# Substitutions in a nanobody against YlqD

The target is the YlqD protein from Bacillaceae.

Target sequence: MKIIKKIAVKQVLTEESKRVISHKLQFEGSQLRKECEQLLFEMKKAERSTKGKFNALRTSFLKEIERREAKLKSIEFQLEQLEIVPLGTEIKESEVEAILEIKEGDHWDKIAKEIIVENGIVKEIRRG

Starting nanobody, numbered sequentially along the chain: QVQLQESGGGLVQAGGSLRLSCAASGRTDSILAMGWFRQAPGTEREFVAAINRSTGITYYADSVKGRFTISIDKAKNTVYLQMNSLKPEDTAVYYCAALSLTGTLSLSFYWGQGTQVTVSS

Structure prediction before any mutation:
């Protein structure tokens, strides 16, 4: 008889996997900084073309800039927190659905529970 | 994935104390760190305190060091912020936050709805 079971996928945090995570955050940060620069440029351009009645439009631009600056501060915090997590820490990243075959006499507690991934390799399939 | 629910906000006199709680639910075993941010009207959201879930290492903003204490109950997936010697400038909406590992070596940052803390002079 075949059953479907959700299996946890855990990442081992290594120098390499931390570097991969950091690079993604740094790239997101660079994109946000570019967006802030573009918003500032567009705000100044609109300011020149609308005379002195610009307050509502300025507020809208500043709100969008503030949202992105808040995300940038969050990214800096995320990078700091990642750095202090000990190497070798296992953290659940996702779940997968596994098709498992069972029969009479099988040990229920020996069914696969989680998959441990280290540097892109399935390091271990843990059983109960 | 991660849902955060704050409680414990309210009105307090300067010099008083409050204890905030934040219960995490959902994919709580993916959480690397939990913490608190705050935002007063017309200001940016600012960091207050954080705790690393696996090590228990804590961080504090300079403005709250010695007055606030963060702690975690891992079994309940709940973080606490004990706020002592409160000042009017501590008045803000306090947001719980969680940093979680998500799909394909990515981090996600989750926010609670916020709880109002008002410190009267």

All structures and binding outcomes described here were computed, and none was measured.

## 1. L32→D + S54→D

In the binder's CDR1, L32 rested against target V85 and I91, while S54 in CDR2 grazed target V85 and P86. The mutant was a far poorer predicted binder than the starting design. It had no reliable pose, possibly because two carboxylates were costly to bury against this nonpolar surface.

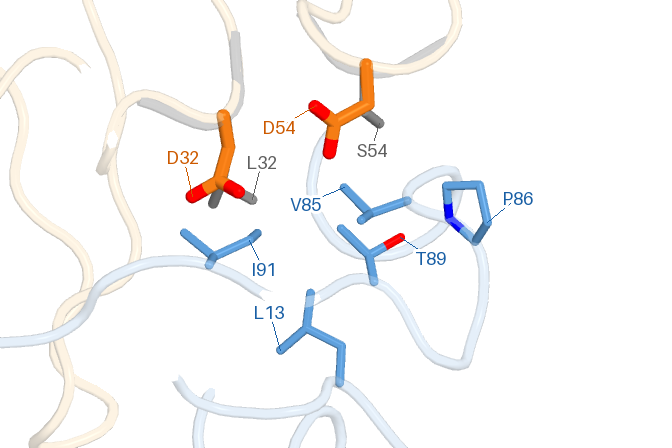
L32→D + S54→D overlaid on the earlier pose near target V85, P86 and I91, with old side chains gray, new ones orange and target residues blue. These views use one predicted model apiece and draw its polar contacts as dashes; the text follows the consensus of the predictions, so the two can differ.

## 2. R27→K + D29→P + L32→F + S106→T

In CDR1, R27 hydrogen-bonded to the target's E93 backbone, D29 lay against target K92, and L32 met target V85 and I91. S106 in CDR3 hydrogen-bonded to target K24. The modelled interface deteriorated relative to the start. F32 kept the leucine's partners, but P29 only brushed target K92, and K27 and T106 made no stable contact. The thinner polar network may have contributed.

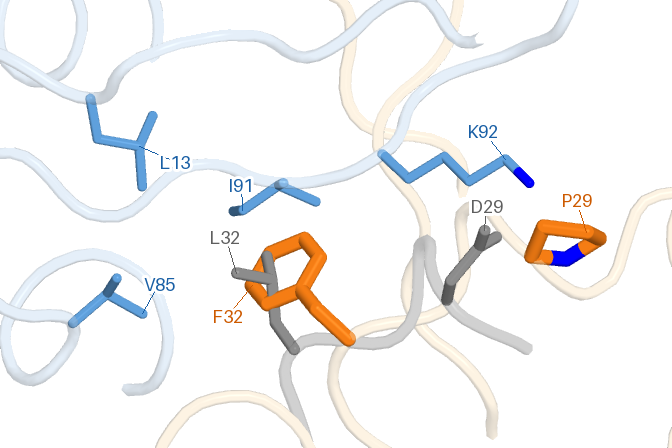
L32→F and D29→P beside target V85, I91 and K92.

## 3. S30→Y + L99→S

S30 in CDR1 hydrogen-bonded to the target's K92 backbone, and L99 in CDR3 leaned on target Q78 and Q81. This pair underperformed the start badly in silico and could not be placed with confidence. Tyrosine may have crowded the target strand, or serine may have left a gap against the helix.

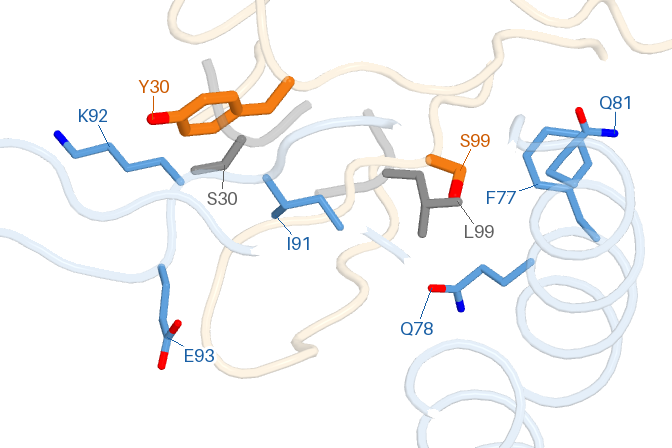
L99→S and S30→Y with target Q78, Q81 and K92.

## 4. S106→T + L107→F

Both substitutions fell in CDR3, where S106 bonded to target K24 and L107 touched target I21 and Q78. The mutant outperformed the start in silico and became the current lead.

F107 reached target L25 and L82 as well, while T106 had no lasting contact. The pose shifted: binder A33 and L99 gained target F77, and framework E44 formed a salt bridge with target R67, although CDR1 lost contacts with target I91 and K92. Broader hydrophobic coverage of the helices plausibly outweighed those losses, but neither substitution was tested alone.

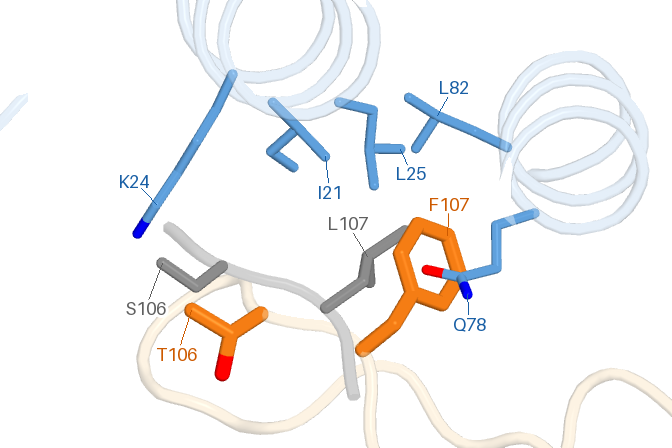
L107→F and S106→T among target I21, K24, L25, Q78 and L82.

## 5. N52→W + T102→I + G103→F + F107→Q

N52 in CDR2 hydrogen-bonded to target Q81 and touched target I84. In CDR3, T102 skimmed target I91, the G103 backbone bonded to target Q11, and F107 covered target I21, L25, Q78 and L82. Together the substitutions were predicted to impair binding severely against the current lead. No dependable pose emerged; added bulk at 52 and a polar amide in the hydrophobic site at 107 were both possible causes.

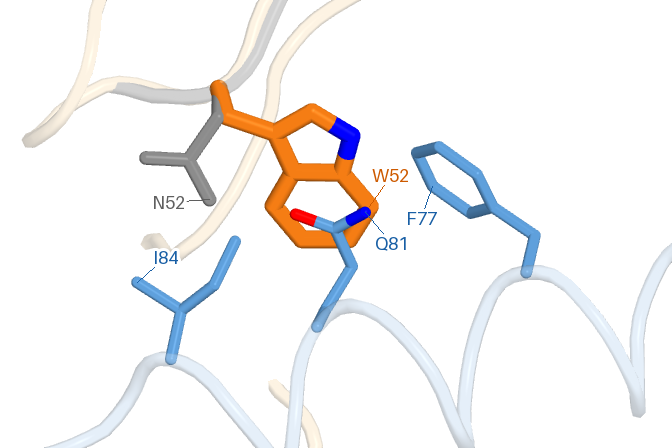
N52→W superimposed on the earlier pose, near target F77, Q81 and I84.

## 6. R27→S + G103→H + T104→G + F107→L

R27 in CDR1 now sat near the like charge of target K92. In CDR3, G103 bonded through its backbone to target Q11, T104 grazed target E93, and F107 spanned target I21, L25, Q78 and L82. The modelled interface improved, and this mutant replaced the current lead.

The pose shifted again. The G104 backbone hydrogen-bonded to target K24 and E93, and binder D29 and S30 bonded to the target's K92 backbone. S27 and H103 made only light contact, L107 retained just target I21, and binder A33 and Y59 lost some helix contacts. Relief of charge repulsion and better backbone bonding may have compensated. Phenylalanine at 107 was evidently dispensable in this combination.

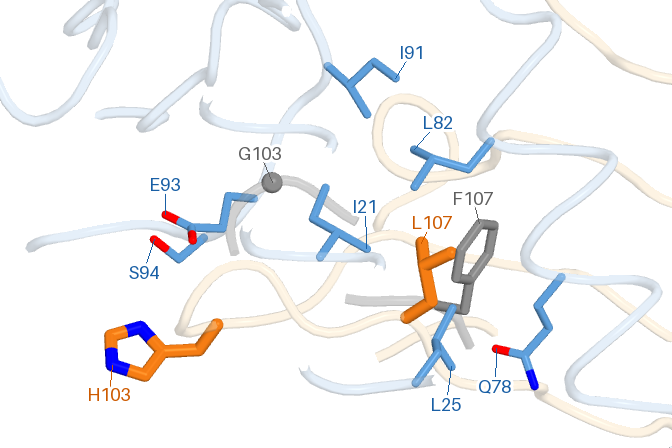
F107→L and G103→H with target I21, L25, E93 and S94.

## 7. S30→N + L32→P + L101→V + F109→Y

In CDR1, S30 bonded to the target's K92 backbone and L32 nestled against target L82, V85 and I91. In CDR3, L101 met target Q11, I91 and E93, and F109 met target F77 and Q78. The result was a much poorer predicted binder than the current lead, with an uncertain pose. Shortening both leucines may have uncovered target I91, and proline could have distorted CDR1.

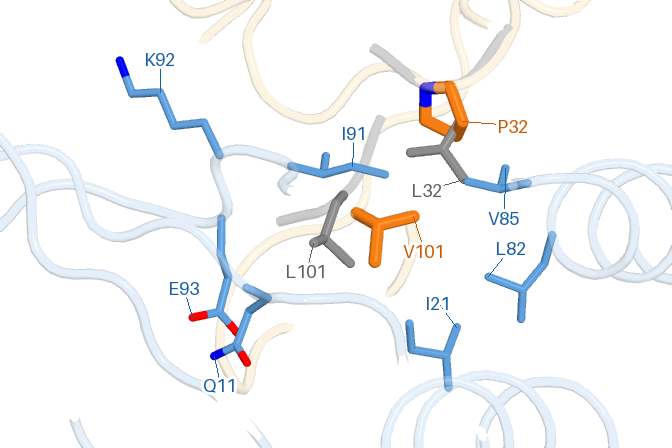
L101→V and L32→P laid over the earlier pose, around target Q11, V85 and I91.

## 8. L107→P + S108→P

L107 touched target I21, whereas its CDR3 neighbour S108 had no persistent partner. Predicted binding was heavily impaired relative to the current lead, and the model found no convincing pose. Consecutive prolines restrict the backbone and remove two amide hydrogens, which probably disrupted the loop's shape.

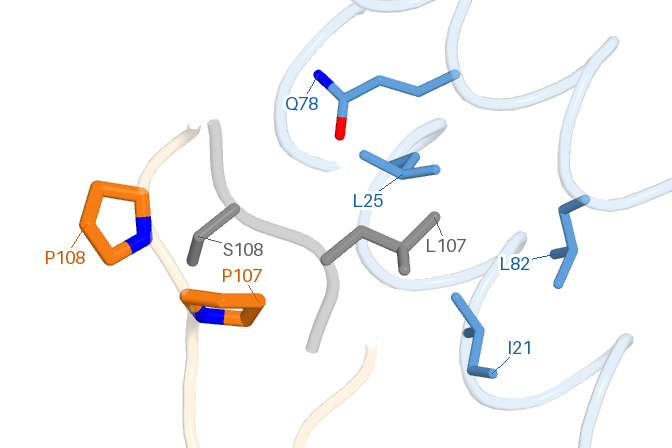
L107→P + S108→P placed on the earlier pose, near target I21, L25 and Q78.

## 9. A33→N + F109→N

A33 in CDR1 sat against target Q81, and F109 in CDR3 lay on target F77 and Q78. The mutant fell far short of the current lead in silico and gave no trustworthy pose. A small polar amide was probably a weak replacement for the ring beside target F77, though N33 could also have crowded the helix.

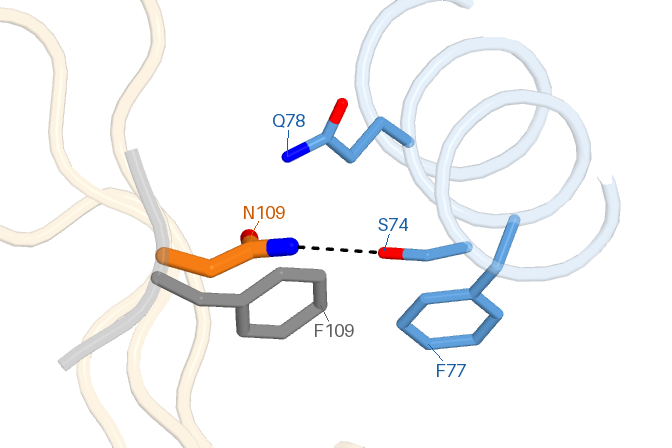
F109→N facing target S74, F77 and Q78.

## 10. Y59→K + S100→A

Y59 in CDR2 rested on target Q81 and I84, while S100 in CDR3 made no regular contact. This was a better predicted binder than the current lead, and both substitutions were carried forward.

K59 formed a salt bridge with target E80, and binder E44 gained contact with target A70. A100 still had no target partner. The charge pair was the most visible explanation, but an effect of alanine on the loop could not be excluded.

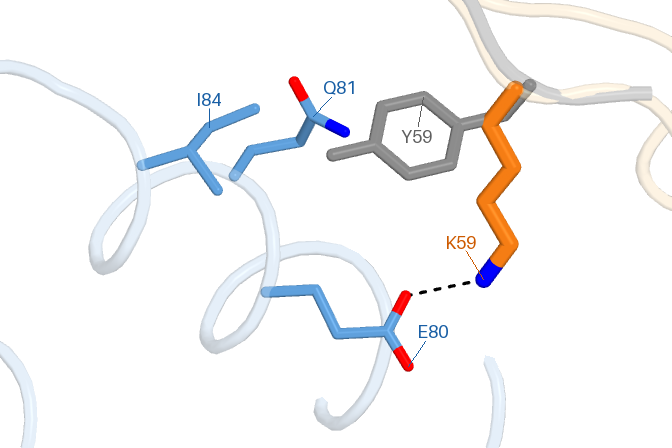
Y59→K alongside target E80, Q81 and I84.

## 11. L32→W + G104→Q

L32 in CDR1 contacted target L82, V85 and I91, and the G104 backbone in CDR3 bonded to target K24 and E93. The modelled interface deteriorated sharply from the current lead. Both new residues kept those interactions, so their own contacts did not explain the drop. Binder D29 lost its backbone bond to target K92, suggesting that the extra bulk displaced CDR1.

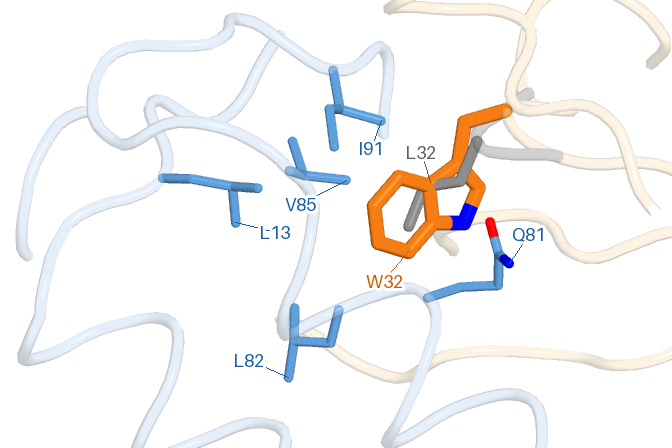
L32→W against target L82, V85 and I91.

## 12. L101→P + T102→R

Within CDR3, L101 touched target Q11, I91 and E93, and T102 brushed target E93. The mutant underperformed the current lead by a wide margin in silico. P101 kept only target I91, R102 formed no salt bridge with target E93, and binder D29 and S30 lost their bonds to target K92. The leucine may have helped seat both loops along the strand.

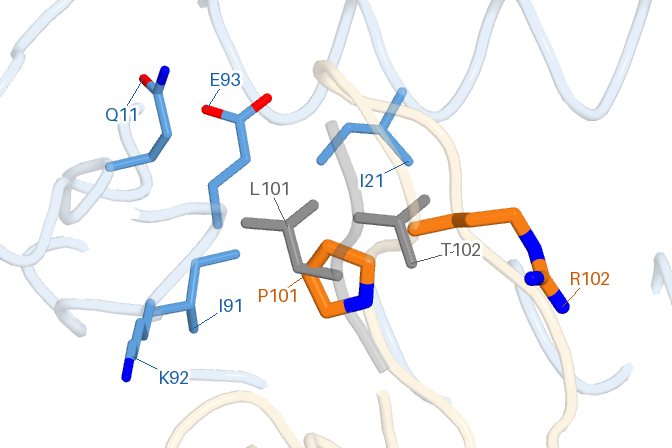
L101→P + T102→R near target Q11, I91 and E93.

## 13. D29→E + L99→K

D29 in CDR1 lay against target K92 and shared a backbone hydrogen bond with it; L99 in CDR3 contacted target Q78 and Q81. The pair was predicted to impair binding greatly compared with the current lead, leaving the pose unresolved. Burying lysine against an uncharged stretch of helix seemed the likelier problem, although the longer E29 was not tested separately.

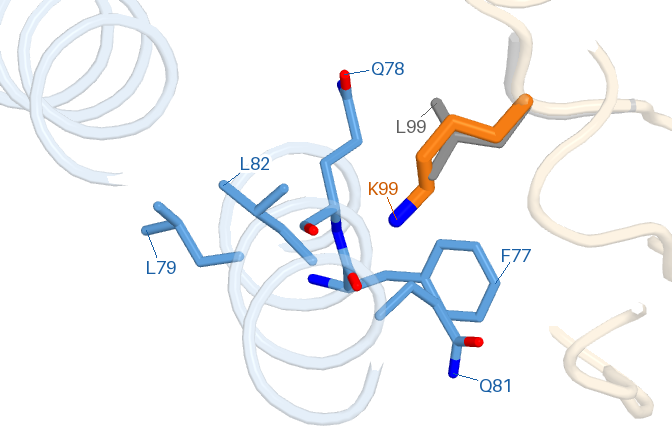
L99→K overlaid on the earlier pose, beside target Q78, Q81 and L82.

## 14. D29→E + L32→H + K59→Y + G104→A

In CDR1, D29 engaged target K92 and L32 covered target L82, V85 and I91. K59 in CDR2 paired with target E80, and G104 in CDR3 bonded to target K24 and E93. This was a far poorer predicted binder than the current lead, with no credible pose. Removing the salt bridge and making position 32 more polar could each have contributed.

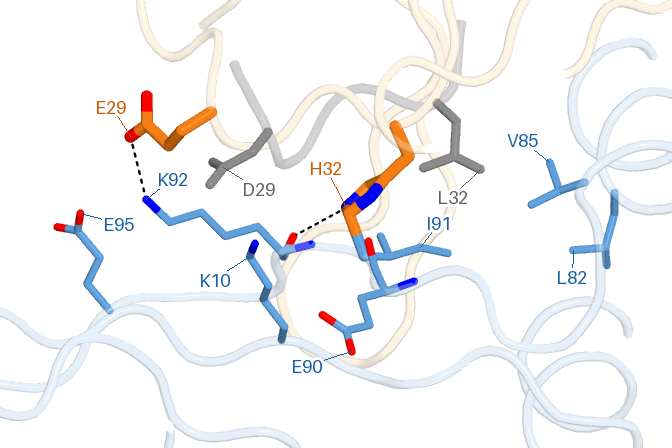
L32→H and D29→E with target V85, I91 and K92.

## 15. I57→L + L99→Q + L105→P + T106→L

I57 in CDR2 touched target I84. In CDR3, L99 met target Q78 and Q81, and T106 now hydrogen-bonded to target K24. L105 fitted among target Q11, S17, V20 and I21 while bonding through its backbone to target E93. The mutant underperformed the current lead in silico.

L57 kept its partner, and Q99 touched target F77 and bonded to the target's Q78 backbone. However, P105 retained only target I21, L106 touched target K24 without bonding, and CDR1 lost its bonds to target K92. Proline's short reach and missing amide hydrogen probably weakened the CDR3 anchor.

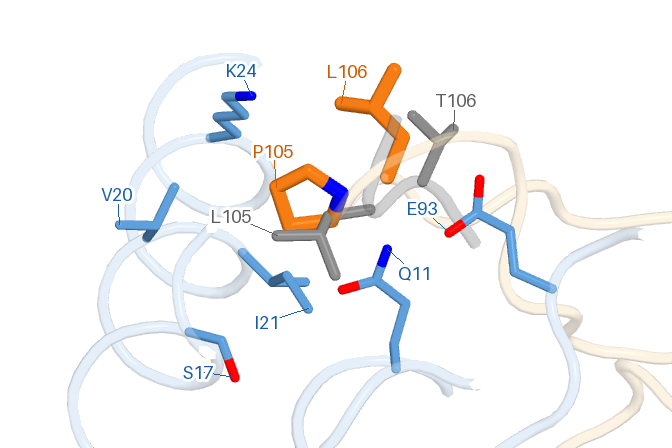
L105→P and T106→L near target V20, I21, K24 and E93.

## 16. S27→R + L32→N + H103→G + S108→V

In CDR1, S27 skimmed target K92 and L32 contacted target L82, V85 and I91. In CDR3, H103 shared a backbone bond with target E93, and S108 had no fixed partner. The modelled interface deteriorated greatly against the current lead.

R27 and G103 both bonded to the target's E93 backbone, and V108 grazed target Q78. N32 kept only target I91, and binder D29 lost its bond to target K92. Reduced hydrophobic coverage at 32 was a plausible cause.

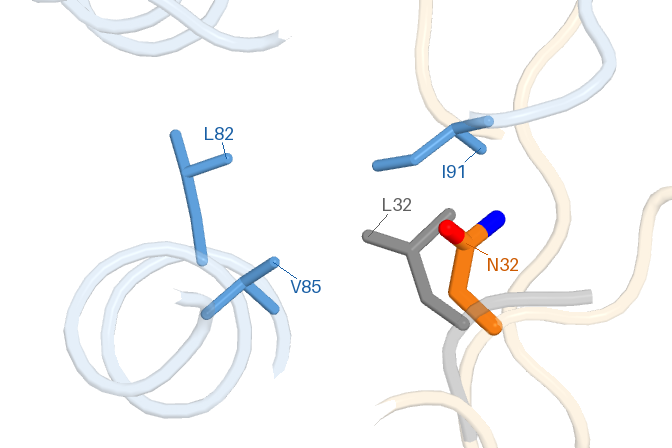
L32→N opposite target L82, V85 and I91.

## 17. A33→G + S54→R + I57→V + L105→Y

A33 in CDR1 touched target Q81. In CDR2, S54 brushed target V85, P86 and T89, and I57 met target I84. L105 in CDR3 contacted target Q11, S17, V20 and I21 and bonded to target E93. Predicted binding was strongly impaired relative to the current lead.

G33 and R54 made only glancing contacts, while V57 kept target I84. Y105 hydrogen-bonded to target Q11 and the N119 backbone but lost target V20 and E93, and CDR1 loosened. The larger ring may have unseated the loop despite its new bonds.

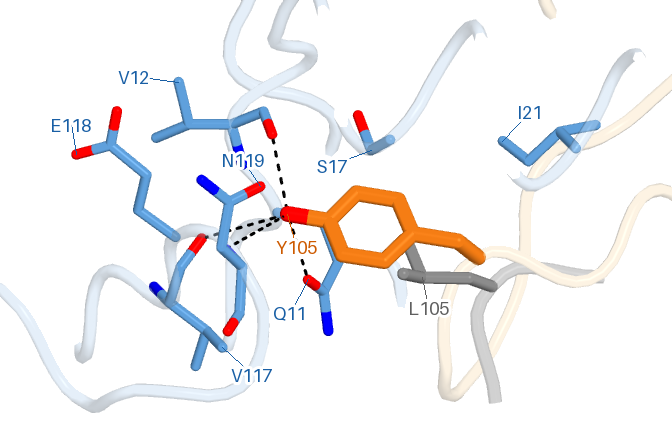
L105→Y among target Q11, S17, I21 and N119.

## 18. L107→E + F109→I

In CDR3, L107 touched target I21, and F109 rested on target F77 and Q78. The mutant was a much poorer predicted binder than the current lead. I109 kept both partners, whereas E107 left target I21 for target L25 and Q78. Binder D29 lost its bond to target K92, and binder L32 lost target L82. A carboxylate probably suited this hydrophobic site poorly, though the lost ring at 109 may also have mattered.

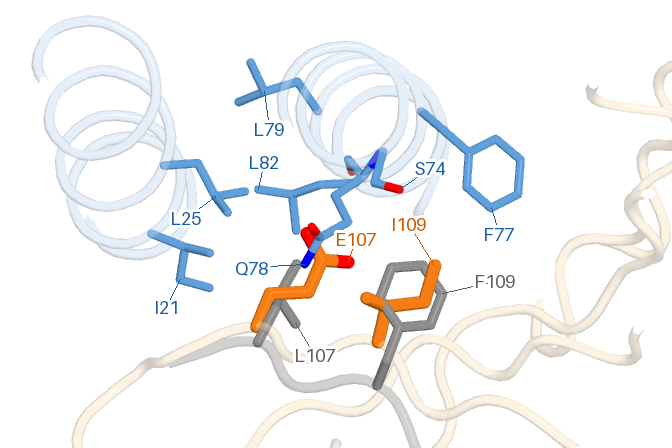
L107→E + F109→I with target I21, L25, F77 and Q78.

## The best design and what YlqD wants

Mutant 10 was the best overall, a far better predicted binder than the start, with a confidently modelled interface. It carried R27→S + Y59→K + S100→A + G103→H + T104→G + S106→T.

Its sequence: QVQLQESGGGLVQAGGSLRLSCAASGSTDSILAMGWFRQAPGTEREFVAAINRSTGITKYADSVKGRFTISIDKAKNTVYLQMNSLKPEDTAVYYCAALALTHGLTLSFYWGQGTQVTVSS

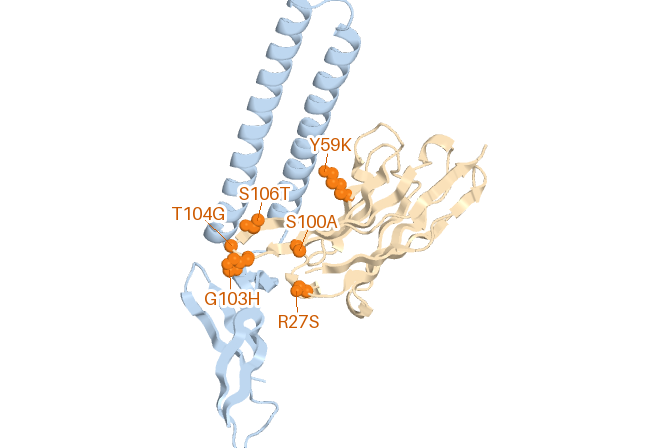
The whole final complex, with the target pale blue, the binder pale orange and side chains differing from the start as orange spheres.

Because substitutions always came in groups, preferences at single positions remain inferences. The predictions favored a hydrophobic core of binder leucines: L32 on target L82, V85 and I91, L99 on target Q78 and Q81, L101 on target I91, and L105 on target V20 and I21. Binder position 107 accommodated leucine or phenylalanine against target I21. Binder F47, A50 and F109 covered target F77, and I57 met target I84.

Around that core, the predictions favored backbone hydrogen bonds, from binder D29 and S30 to target K92 and from binder residues 103–105 to target E93 and K24. The D29 bond disappeared in many weaker mutants, even when CDR1 was unchanged. The favored polar side chains were binder N52 at target Q81, T106 at target K24 and K59 opposite target E80, with a small neutral residue at 27 near target K92.

The predictions argued against prolines in the contacting loops, polar or charged replacements for the core leucines and F109, and aromatic enlargement at binder positions 32 or 105. Extra contacts were of little predicted value when the bonds along the target's strand were lost with them, unless offset by gains such as broader hydrophobic coverage of the helices.